The target is a YlxR domain-containing protein from Mycobacteriales.

Target sequence: MIQRETSASVPGRTDEPQGPVRTCVGCRRRELAAELLRVVAERDGNGDCVVTVDSAGNLPGRGAWLHLDQQCLDSAIRRRAFTRALRITGPPDTSAVVEFFVVELEDGKGRADPATEQVAKNMSTP

Starting nanobody: QVQLVESGGGLVQPGGSLRLSCAASGFNFYMMGMNWVRQPPGKGLEWVSAITLRGGRTYYADSVEGRFTIIRDNDKKMVYLQMTSLKTEDTAVYYCARVDPAGPPYYLSISDPEGQGTQVTVSS

All structures and changes in binding described here are computed predictions, not measurements.

What happens when the nanobody changes from N to L at position 28?

Prediction: The mutation is deleterious. N28 hydrogen-bonds to the backbone of target A34, which a leucine side chain cannot do. That may be why the mutant has no reliable docking position.

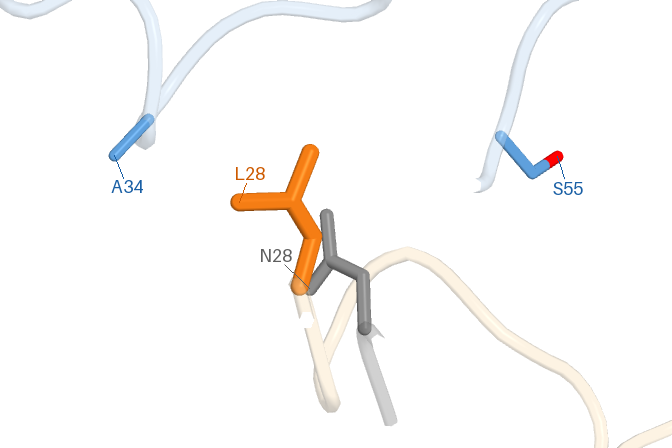
N to L at position 28, with the old side chain gray, the new one orange, and target A34 and S55 blue. These views use one predicted model apiece and draw its polar contacts as dashes; only those that persist from model to model count as bonds in the text.

How about R to M at position 54, T to Y at 58 and S to M at 111?

Prediction: Modelled affinity is lower. Originally, R54 rests against target L68, T58 bonds backbone to backbone with target G110, and S111 grazes target M123. The mutant's placement is uncertain, and no single mutation can be blamed.

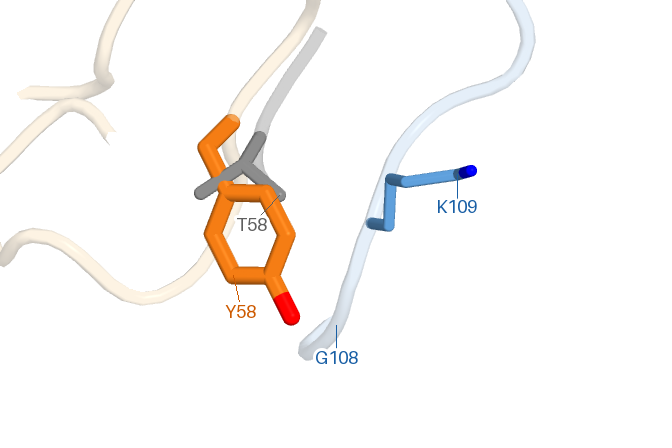
T to Y at position 58, with target G108 and K109.

What follows from L to R at position 53, Y to F at 107 and D to I at 112?

Prediction: By the model, this mutant is less likely to bind. Of these residues, only L53 is firmly engaged beforehand, against target F100 and E104. A charge may suit that aromatic neighbor poorly, but the new complex is too uncertain to tell.

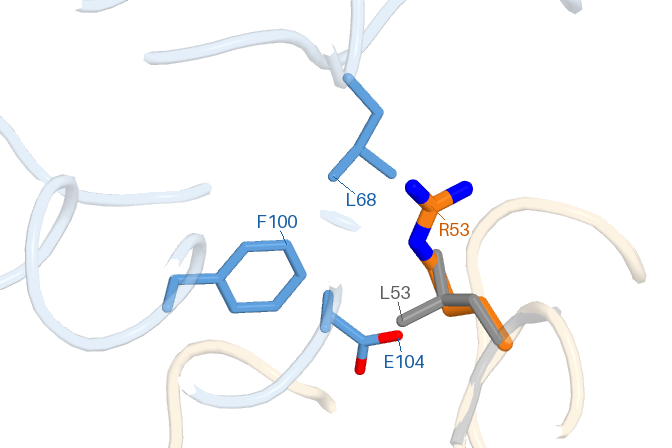
L to R at position 53, overlaid on the incumbent's pose, with target L68, F100 and E104.

What about Y to R at position 30 with M to F at 31?

Prediction: Computed binding is improved, making this the incumbent. Y30 only skims the target, whereas R30 forms a salt bridge with its E35. F31 keeps methionine's contacts with target E35, L36 and L37, reaches L68 and adds a backbone hydrogen bond to S55. The ring plausibly fills this largely hydrophobic patch better, though either mutation could be responsible.

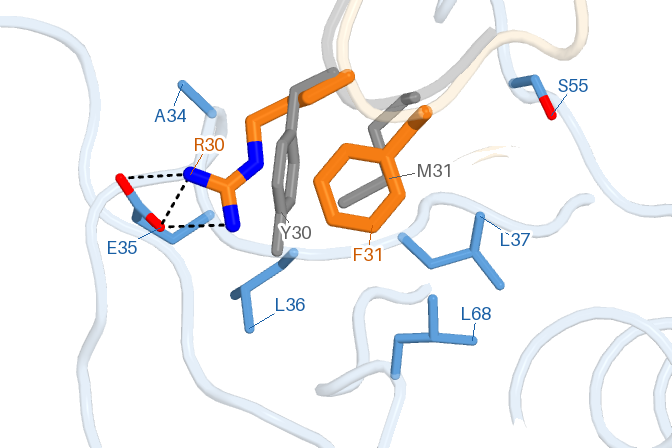
Y to R at position 30 and M to F at 31, with target A34 to L37, S55 and L68.

How does L to P at position 53 fare?

Prediction: Expected affinity is much lower. L53 lies against target F100 and E104 and hydrogen-bonds to E104 through its backbone. Proline lacks an amide hydrogen and constrains the loop, which may explain why no convincing pose emerges.

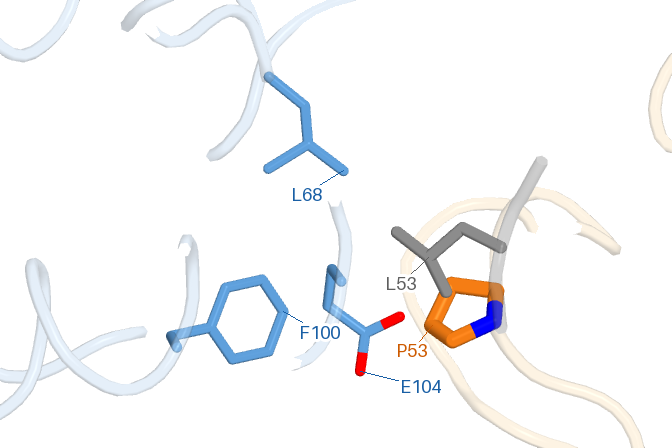
L to P at position 53, with target L68, F100 and E104.

What comes of R to A at position 30, L to R at 108 and D to L at 112?

Prediction: The combination is beneficial and becomes the incumbent. The binder shifts, giving up the salt bridge to target E35 and the hydrogen bond from its Y106 to target E104. None of the new residues holds a steady contact, so the contacts leave the gain unexplained.

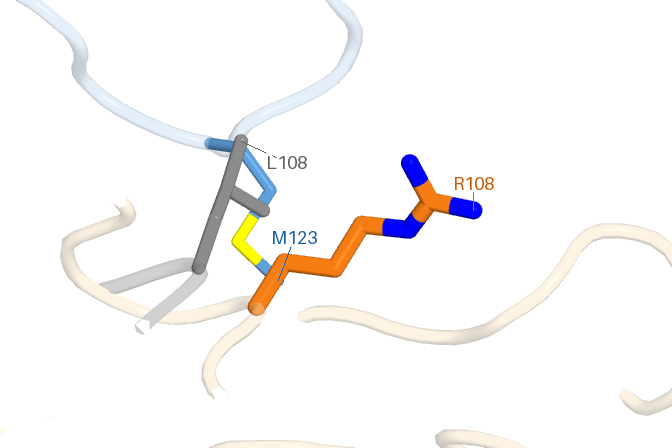
L to R at position 108, with target M123 and the old binder overlaid on the new pose.

Does Y to F at position 59 matter?

Prediction: Modelled binding is reduced. Y59 brushes target V103, while F59 makes no lasting contact. The pose moves and binder R57 also leaves V103, suggesting that the hydroxyl helps indirectly.

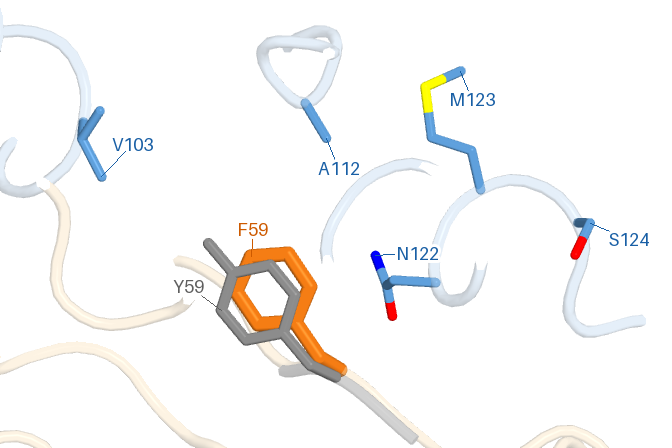
Y to F at position 59, with target V103, A112 and N122 to S124.

And L to D at position 112, which restores the starting residue?

Prediction: Computed affinity is higher, and this mutant takes over as incumbent. Neither residue steadily touches the target, but in the adjusted pose binder R54 and G56 gain backbone-to-backbone hydrogen bonds with target G108 and E106, respectively. Aspartate may simply suit a position away from the interface better.

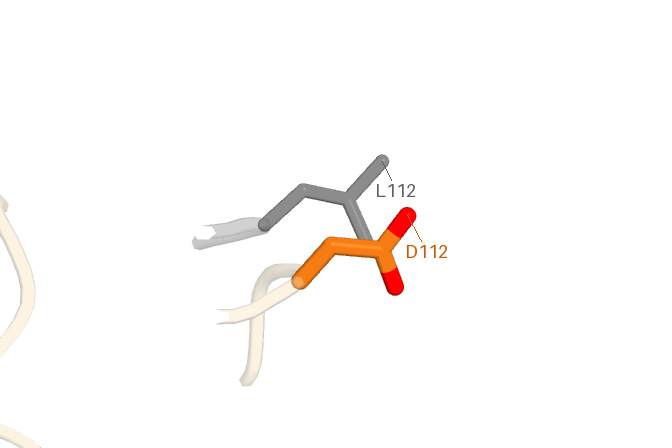
L to D at position 112, with no target residue near enough to draw.

What does G to T at position 56 do?

Prediction: It is strongly deleterious. T56 hydrogen-bonds to the backbone of target E104, but the binder moves and loses its backbone bonds to target E106 and G108. This loop probably needs glycine's small size or flexibility.

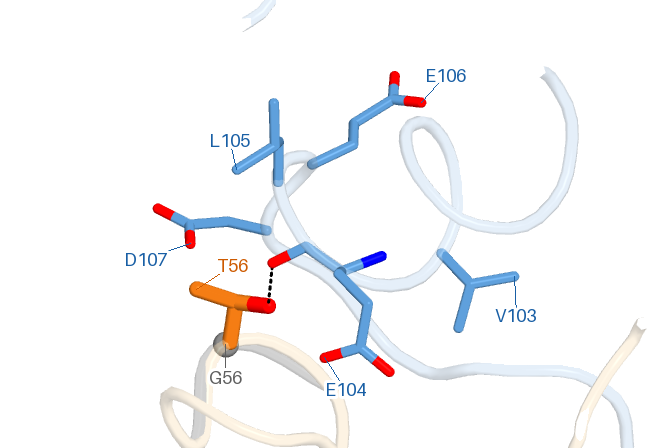
G to T at position 56, with target V103 to D107 and the old binder overlaid on the new pose.

What if D to E at position 100 accompanies Y to W at 107?

Prediction: Binding becomes far less likely, by the model. Binder E100 hydrogen-bonds to target S55, which D100 only grazes, and contacts A56, but binder F31 loses its bond to S55. W107 meets target P126 instead of holding E104 as Y107 does, and binder Y106 bonds to E104 in its place. The new contacts appear to be poor substitutes.

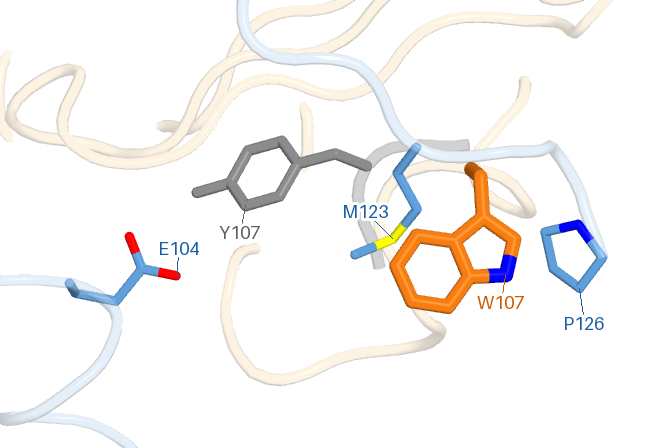
Y to W at position 107, with target E104, M123 and P126.

How do F to M at position 31, T to I at 52 and Y to I at 106 combine?

Prediction: Modelled binding is sharply reduced. In the incumbent, F31 covers target E35 to L37, T52 touches target E104, and Y106 has no stable contact. The mutant cannot be placed reliably, perhaps because two contact sites change together.

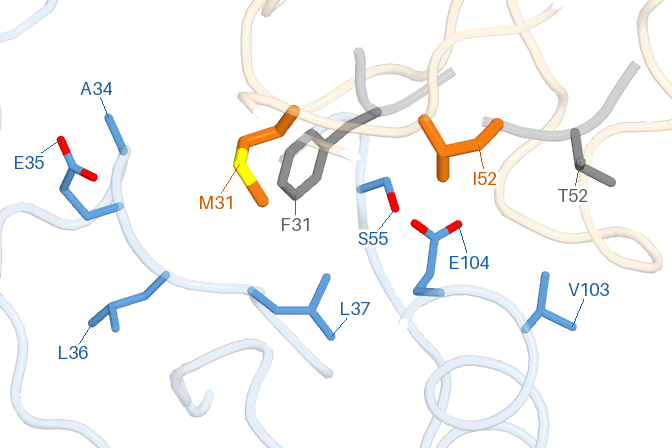
F to M at position 31 and T to I at 52, with target A34 to L37, S55, V103 and E104.

What about F to T at position 31 with Y to I at 107?

Prediction: Expected affinity is far lower. The mutations remove the ring lying on target L36 and L37 and the tyrosine that hydrogen-bonds to target E104. No dependable pose remains, and either loss could matter.

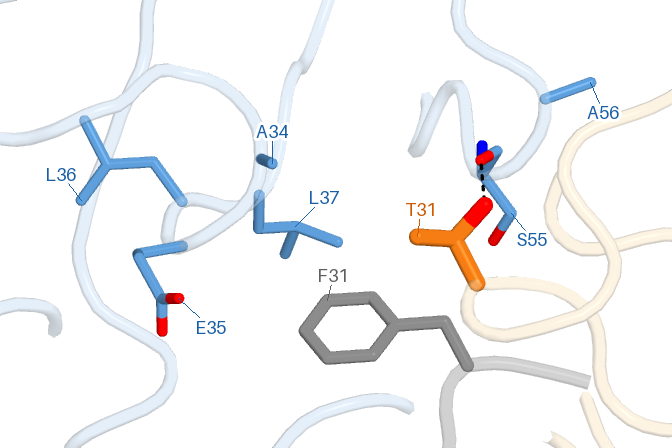
F to T at position 31, with target A34 to L37, S55 and A56.

What is the effect of R to W at position 54?

Prediction: The mutation is highly deleterious. R54 lies along target L68 and hydrogen-bonds to the backbones of L68 and G108. The tryptophan mutant's pose is unresolved, but a rigid ring seems unlikely to match arginine's flexible, polar reach.

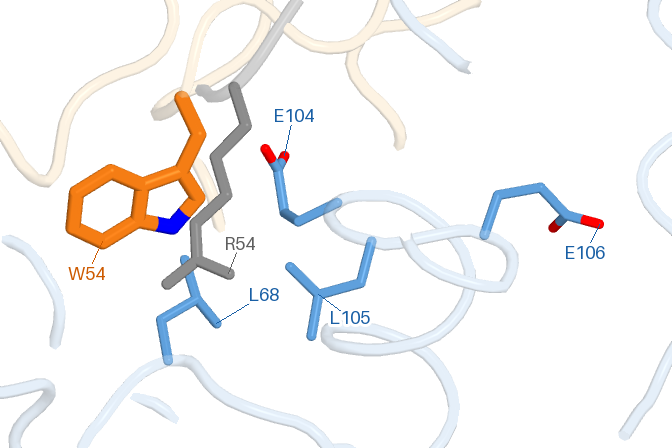
R to W at position 54, with target L68 and E104 to E106.

How does A to V at position 102 compare?

Prediction: Computed binding is greatly reduced. Both side chains contact target V53 and F100, but the binder shifts with valine. This hydrophobic spot may have room for only a methyl group.

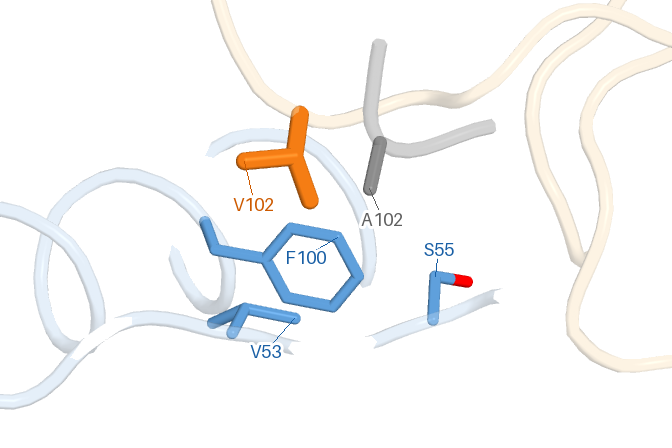
A to V at position 102, with target V53, S55 and F100.

What happens with L to F at position 53 and Y to H at 59?

Prediction: The model finds this mutant much less likely to bind. L53 sits against target E104 and bonds to it, while Y59 lightly touches target V103. Phenylalanine might crowd the loop, but there is no trustworthy pose, and histidine may contribute too.

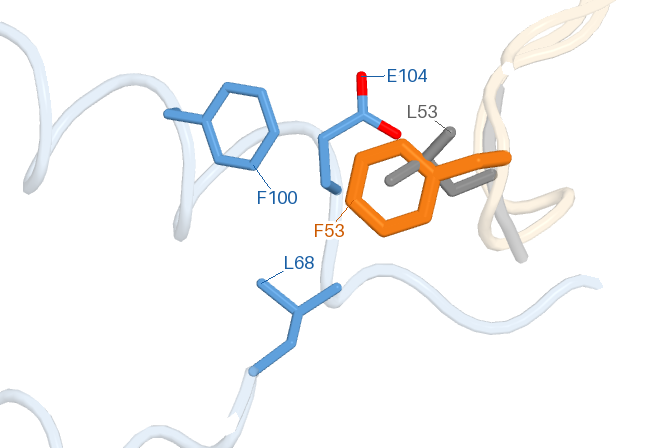
L to F at position 53, overlaid on the incumbent's pose, with target L68, F100 and E104.

And T to G at position 52?

Prediction: Modelled affinity is much lower. Threonine's contact with target E104 nearly vanishes. As the binder moves, its L53 reaches target L68, but R54 and G56 lose their hydrogen bonds to target L68, G108 and E106. T52 probably braces the loop.

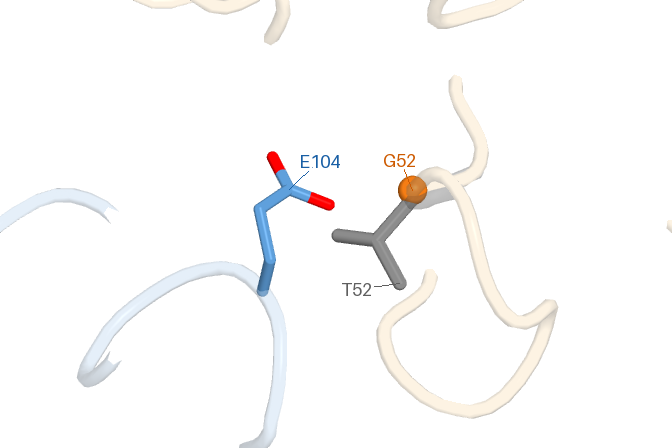
T to G at position 52, with target E104 and the old binder overlaid on the new pose.

Where does R to Y at position 54 lead?

Prediction: Expected binding is strongly reduced. Tyrosine still rests on target L68, but the pose shifts, and arginine's hydrogen bonds disappear along with the one from binder G56 to target E106. Packing alone seems insufficient here, consistent with the methionine and tryptophan mutants.

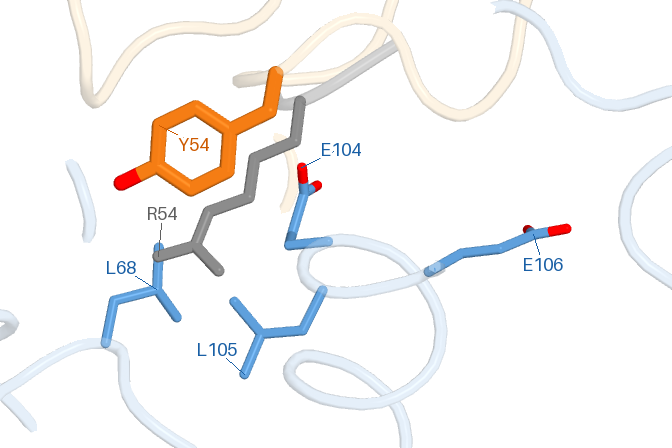
R to Y at position 54, with target L68 and E104 to E106.

The best design carries Y to A at position 30, M to F at 31 and L to R at 108. Its predicted binding is greatly improved over the start, and its interface is modelled with confidence.

Best sequence: QVQLVESGGGLVQPGGSLRLSCAASGFNFAFMGMNWVRQPPGKGLEWVSAITLRGGRTYYADSVEGRFTIIRDNDKKMVYLQMTSLKTEDTAVYYCARVDPAGPPYYRSISDPEGQGTQVTVSS

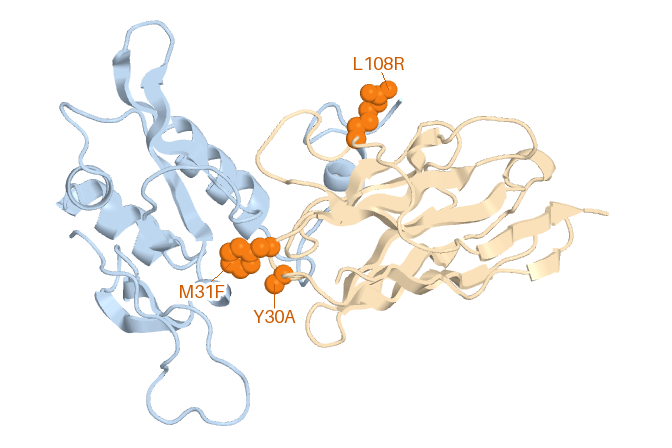
The final complex, with the target pale blue, the binder pale orange and side chains that differ from the start as orange spheres.

The predictions favor a binder that combines hydrophobic packing with hydrogen bonds to the target's backbone. Along target A34 to L37, that means a polar N28 and probably an aromatic F31, although position 31 is never changed alone. Around target F100, binder P101 and a small A102 supply the packing, while Y107 offers a hydrogen bond to target E104.

The binder's 52 to 57 loop carries much of the rest: T52 and L53 against target E104, R54 reaching the backbone of target L68, and G56 and a positive R57 engaging target E106. Away from the contacts, the predictions prefer aspartate to leucine at 112. They argue against glycine at 52, proline at 53, aromatic rings at 54, and added bulk at 56 or 102.